Side-chain changes in a minibinder modeled against a Clostridium HNH endonuclease

The target was an HNH endonuclease from Clostridium, possibly a single domain of it, with the sequence: MSSEIHFCAICGSSYAVEDHHIMFRSQIKPLEKCPYNHIYLCPKHHRDPKEGVHFNAELDAKLKAAFKLQLEKLFTKDTYTLREIRDILKIGNNAVNKLCKNMWTYEGRYKRDDIIRACTSKYIE

The starting design was a 73-residue minibinder: MSEFERELEKIKKELEAALKEGSKSTSELVDYAMELIKKLAKKFGGKFSAEEEFAMIQLALAFIVRSLIYQNQ

The site combined a target helix bearing Lys62, Ala66, Leu69, Gln70 and Lys73, a strand from His38 to Tyr40, and nearby residues including Ala9, Ile10, Pro35 and Lys90. The binder's third helix supplied most contacts, while its second met target Lys73. All structures and binding outcomes were computed, and none was tested experimentally. Each mutant was compared with the parent sequence, the best design up to that point. Changes always refer to binder residues.

(1) Asp31Glu, Ile57Gly, Leu68Ala and Ile69Pro made predicted binding far weaker, leaving no reliable pose. Binder Ile57, Leu68 and Ile69 had all packed against the target. Glycine and alanine remove most of that nonpolar surface and proline disrupts helices, although no single change could be blamed.

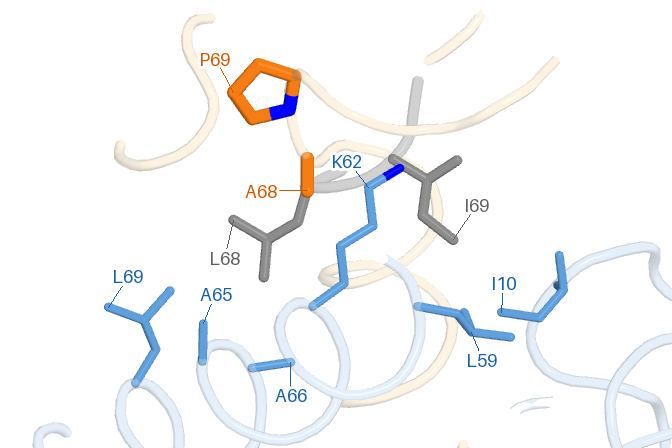
Leu68Ala and Ile69Pro near target Ile10, Lys62 and Leu69, with old side chains gray, new ones orange and target residues blue. Each close-up shows one of several predicted models, with close polar atoms joined by dashes; the discussion ignores those that don't recur across predictions.

(2) With Met34Trp, Arg66Lys and Leu68Ile, computed binding went down. The tryptophan reached beyond target Lys73 to Gln70 and Leu74, but the lysine only grazed target Ala9, and position 68 lost its backbone hydrogen bond to target Lys62. These losses may have outweighed the added packing.

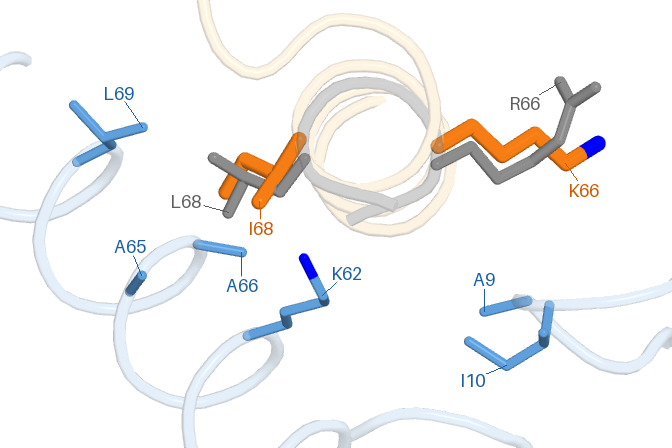
Leu68Ile and Arg66Lys beside target Ala9, Lys62 and Ala65.

(3) The Ile64Val, Arg66Met mutant scored far below the parent sequence in predicted binding and could not be placed confidently. Valine shortened a side chain that had rested on target Ala66 and Leu69, while methionine removed a charge beside target Ala9.

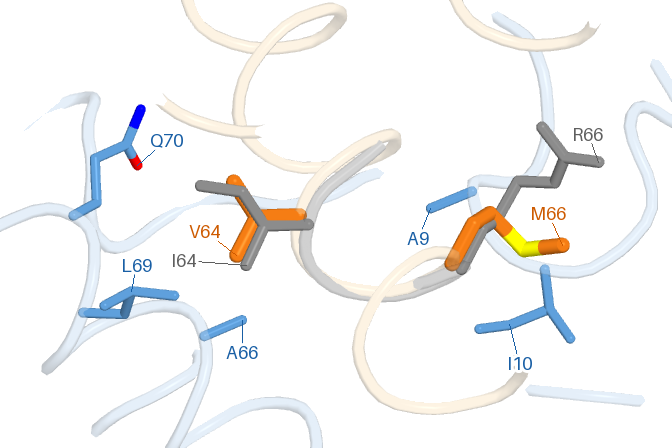
Ile64Val and Arg66Met with target Ala9, Ala66 and Leu69.

(4) Combining Leu61Lys, Ala62Val, Arg66Phe and Tyr70Phe sent computed binding sharply down, with no dependable pose. Binder Leu61 had lain among target Ile22, Ile39, Ala66 and Gln70. New charge there, or extra bulk facing target Ala9, could have been responsible.

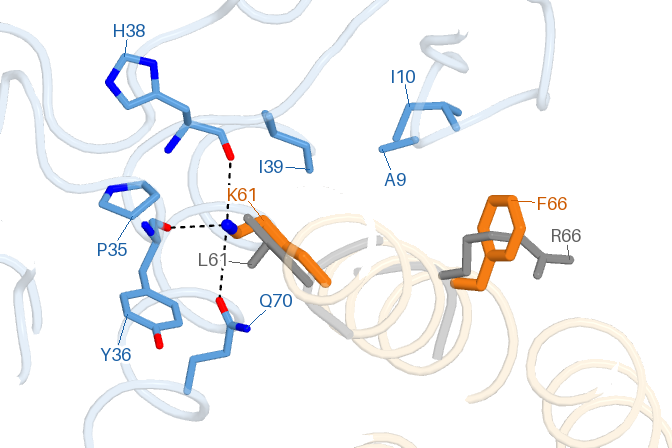
Leu61Lys and Arg66Phe near target Ala9, Ile39 and Gln70.

(5) Predicted binding was weaker with Ile64Val and Leu68Phe. The valine lost target Leu69 and position 68 lost its hydrogen bond to target Lys62. New contacts from the binder's second helix to target Leu69 and Lys73 evidently did not compensate. Since a pose survived, Ile64Val alone probably did not explain mutant 3.

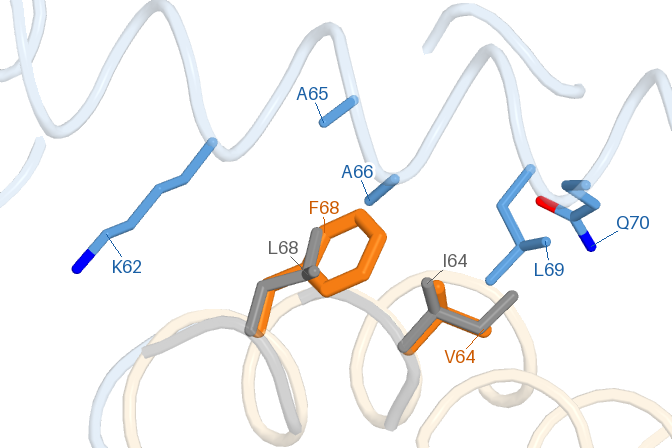
Leu68Phe and Ile64Val against target Lys62, Ala66 and Leu69.

(6) Glu53Lys with Leu61Val gave much weaker predicted binding and no trustworthy complex. The first change replaced a salt bridge to target Lys90 with a potentially repulsive pairing. The second shortened the side chain reaching target Ile22 and Ile39.

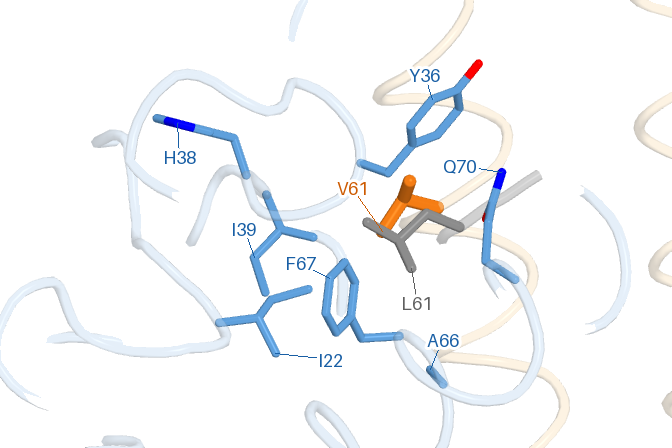
Leu61Val among target Ile22, Ile39 and Gln70.

(7) Ala62Gly and Val65Leu raised computed binding. The leucine kept target Leu63 and exchanged Ala66 for Ile10 and Lys62, while the glycine drew back from target Ala9. Binder Arg66 gained packing on target Ile10, although binder Leu68 lost its hydrogen bond. Leucine's longer reach plausibly filled this nonpolar patch better. This mutant became the parent sequence.

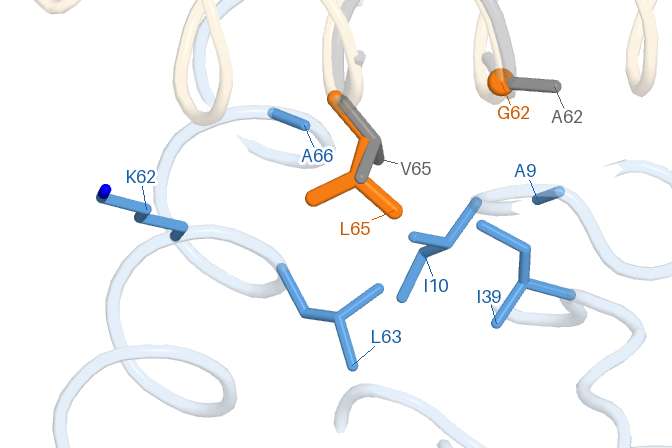
Val65Leu and Ala62Gly beside target Ala9, Ile10 and Leu63.

(8) A mutant carrying Lys39Glu, Leu61Lys and Asn72Asp scored below the parent sequence in modeled binding. Binder Lys61 lost target Ala66 but hydrogen-bonded to target Gln70 and the Tyr36 backbone. Binder Asp72 formed a salt bridge with target Lys62 while approaching the like-charged Glu58. Position 39 stayed off the interface.

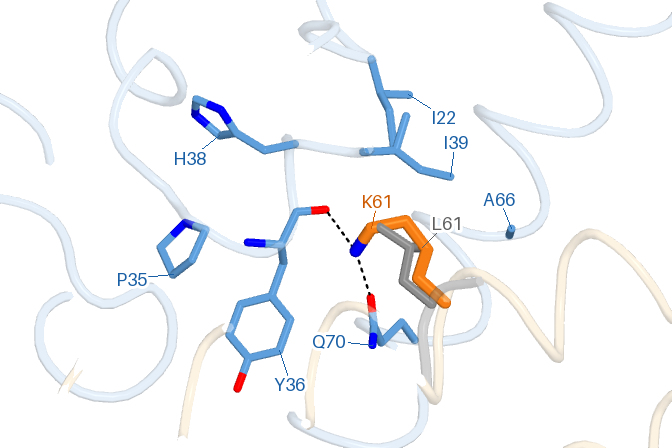
Leu61Lys with target Tyr36, Ala66 and Gln70.

(9) Leu61Lys and Asn72Asp alone also weakened predicted binding, so the loss did not require Lys39Glu. Both made the same contacts as before, and binder Arg66 left target Ile10. The new polar interactions may not have repaid the cost of shedding water from charged groups.

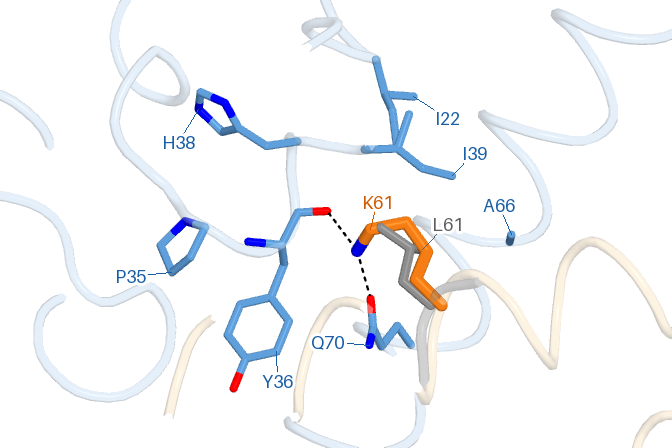
Leu61Lys near target Ile22, Tyr36 and Ile39.

(10) Computed binding fell steeply with Glu5Ile, Asp31Arg, Gln58Ile and Ile64Asn, and the pose became uncertain. Arginine replaced the acidic partner of target Lys73, isoleucine could not reproduce glutamine's hydrogen bond to the target His38 backbone, and asparagine put a polar group against target Ala66 and Leu69. Any of these could have contributed.

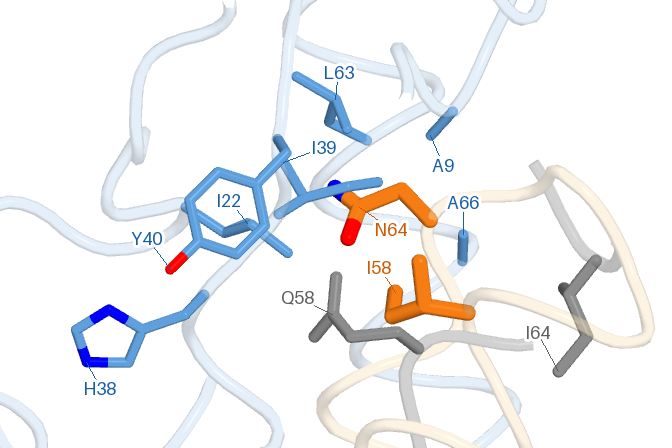
Ile64Asn and Gln58Ile, laid onto the earlier design's pose, near target His38, Tyr40 and Ala66.

(11) Glu51Ser and Asn72Asp left predicted binding essentially unchanged. The serine gave up a hydrogen bond to target Ser3. The aspartate again sat between target Lys62 and Glu58, where attraction and repulsion may have cancelled.

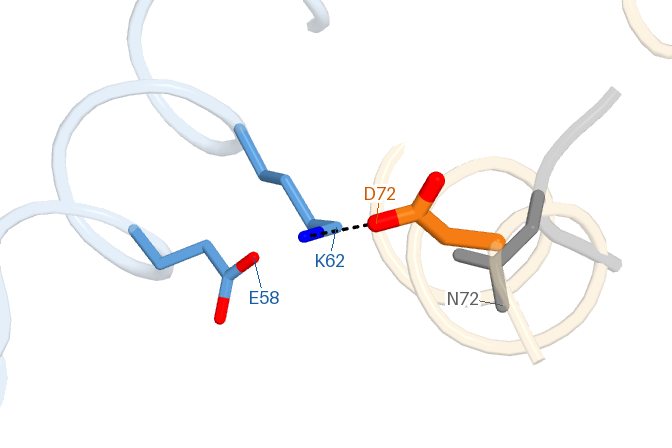
Asn72Asp beside target Glu58 and Lys62.

(12) With Ser27Asn, Val30Ala and Ile64Met, predicted binding was stronger. In the second helix, the asparagine gained a hydrogen bond to target Lys73 and the alanine packed on both Lys73 and Leu69. The methionine kept target Leu69 and Gln70 but not Ala66, and binder Leu68 lost target Leu69. Together, the changes may have seated the second helix more closely. All three entered the parent sequence.

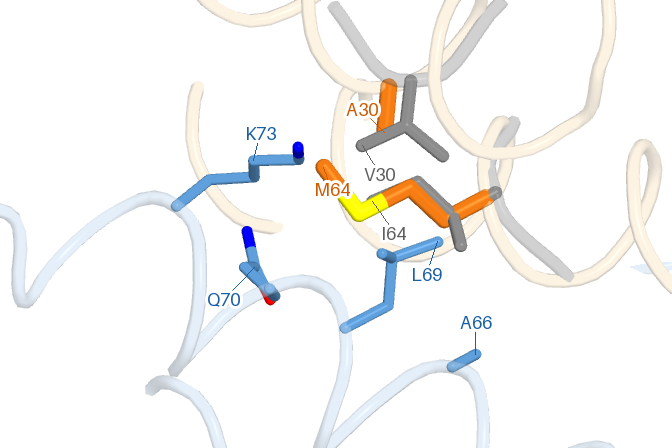
Ile64Met and Val30Ala against target Leu69, Gln70 and Lys73.

(13) Glu21Ala and Leu61Lys scored about level with the parent sequence in computed binding. Position 21 lay off the interface. This time the lysine retained all the leucine's packing partners while bonding to target Tyr36 and Gln70, although binder Arg66 lost target Ile10. Its cost appeared to depend on the surrounding sequence.

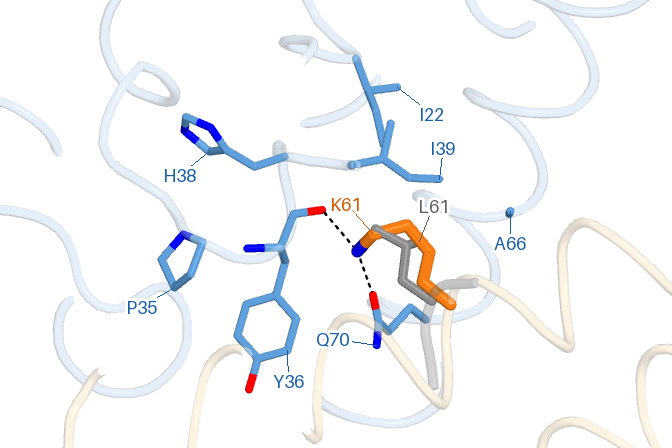
Leu61Lys among target Tyr36, Ala66 and Gln70.

(14) Glu35Asp, Glu53Gln and Leu61Lys made predicted binding much weaker. Position 35 had no steady contact, and the lysine kept its hydrogen bonds while losing target Ala66. Neutral Gln53, however, forfeited the salt bridge to target Lys90. Since Leu61Lys had just been tolerated, that lost charge pair was the likeliest cause.

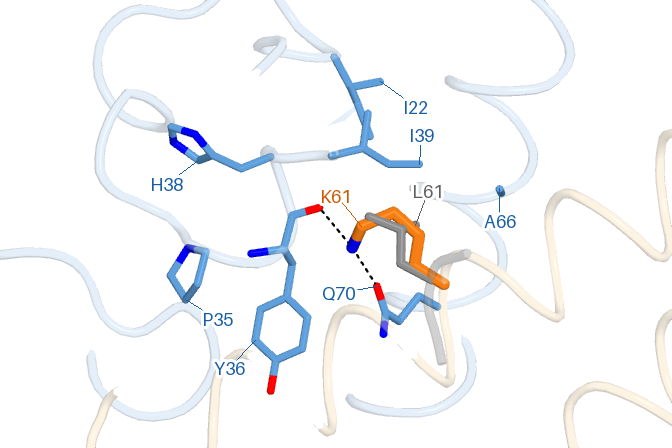
Leu61Lys beside target Pro35, Tyr36 and Gln70.

(15) Modeled binding held steady with Ser23Thr, Leu61Lys and Asn72Asp. The threonine lay in a loop clear of the target, the lysine made its usual hydrogen bonds, and the aspartate only brushed target Lys62. The pair that was unfavorable in mutant 9 was tolerated here, for reasons the contacts did not settle.

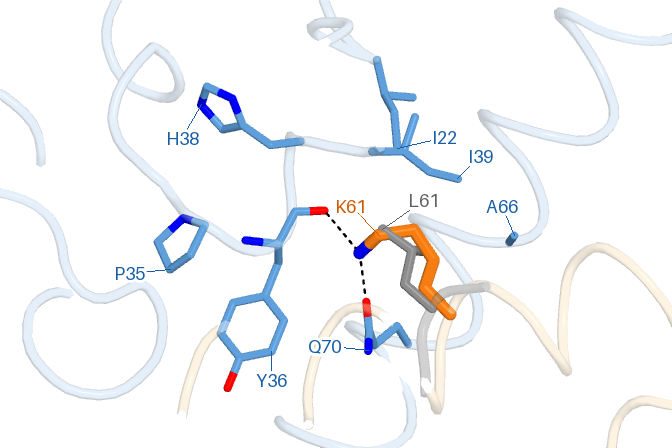
Leu61Lys with target Ile22, Tyr36 and Gln70.

(16) The Thr26Tyr, Glu51Lys, Ile57Leu and Leu68Gln mutant scored far lower in predicted binding and had no convincing pose. Binder Ile57 had fitted against target Pro35, Tyr36 and Lys90, and binder Leu68 against target Ala65 and Ala66. Altered branching at one and polarity at the other may have spoiled the packing, as might tyrosine's bulk near target Leu69.

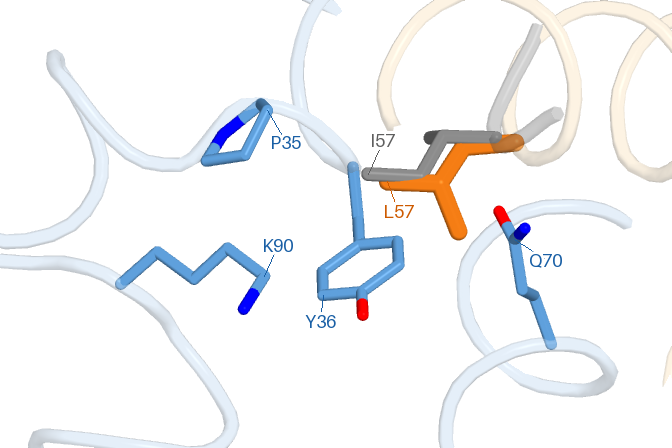
Ile57Leu near target Pro35, Tyr36 and Lys90.

(17) Glu51Arg, Phe54Tyr, Gln58Asn and Ile69Val drove computed binding far down. The tyrosine lost target His38, and the asparagine bonded to the backbones of target Phe7 and Tyr40 instead of His38. The valine lost target Ile10, and binder Leu61 left target Ile22. The arginine found target Ile5 and His6, but these peripheral contacts apparently could not replace central ones.

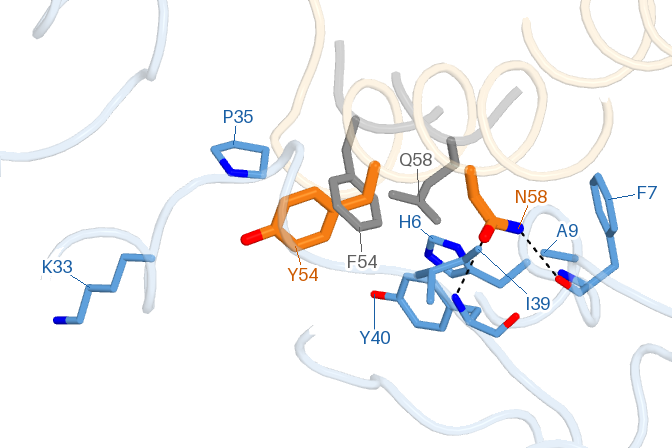
Phe54Tyr and Gln58Asn with target Phe7, Pro35 and Tyr40.

(18) Predicted binding went up with Glu51Ser, Ala55Lys, Leu61Lys and Gly62Ser. Near target Glu4, a like-charged glutamate gave way to a hydrogen-bonding serine, and binder Lys55 added a salt bridge. Binder Ser62 bonded to the target Ala9 backbone, while binder Lys61 again engaged target Tyr36 and Gln70. Better charge matching probably helped, though no change was isolated. All four were kept.

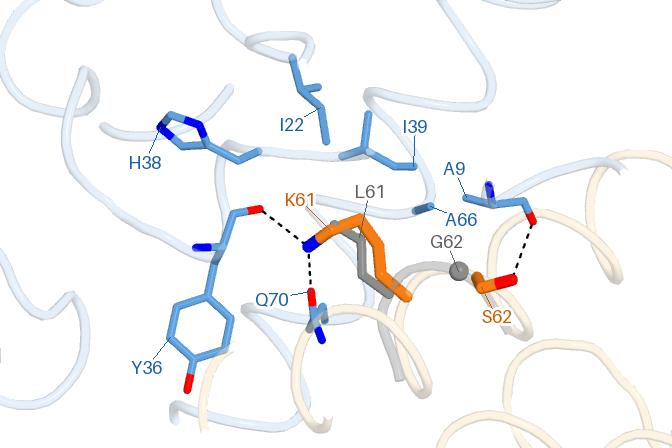
Leu61Lys and Gly62Ser beside target Ala9, Tyr36 and Gln70.

Mutant 18 was the best design overall, with a confidently modeled interface and far stronger predicted binding than the start. It carried Ser27Asn, Val30Ala, Glu51Ser, Ala55Lys, Leu61Lys, Ala62Ser, Ile64Met and Val65Leu: MSEFERELEKIKKELEAALKEGSKSTNELADYAMELIKKLAKKFGGKFSASEEFKMIQLAKSFMLRSLIYQNQ

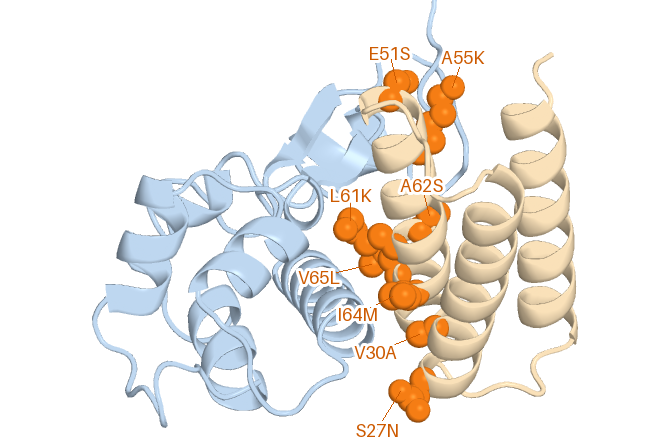
The final complex, with the target pale blue, the binder pale orange and side chains differing from the start as orange spheres.

The predictions favored a nonpolar face on the binder's third helix: Phe54 and Ile57 at target Pro35, Met64 and Leu68 along the target helix, and Leu65 and Ile69 at target Ile10. They also favored hydrogen bonds from binder Gln58 and Ser62 to the target backbone, with binder Arg66 retained. Position 61 accommodated leucine or, in a suitable background, lysine, whose long chain could pack while its tip formed hydrogen bonds.

Around this face, the models preferred complementary partners: binder Asp31 and Asn27 for target Lys73, with a small Ala30 alongside; binder Glu53 for target Lys90; and binder Ser51 and Lys55 for target Glu4. Because changes came in groups, these preferences remained inferences. The predictions argued against removing the acids at binder positions 31 and 53, shrinking the nonpolar side chains or replacing them with short polar ones, and putting proline in the contact helix.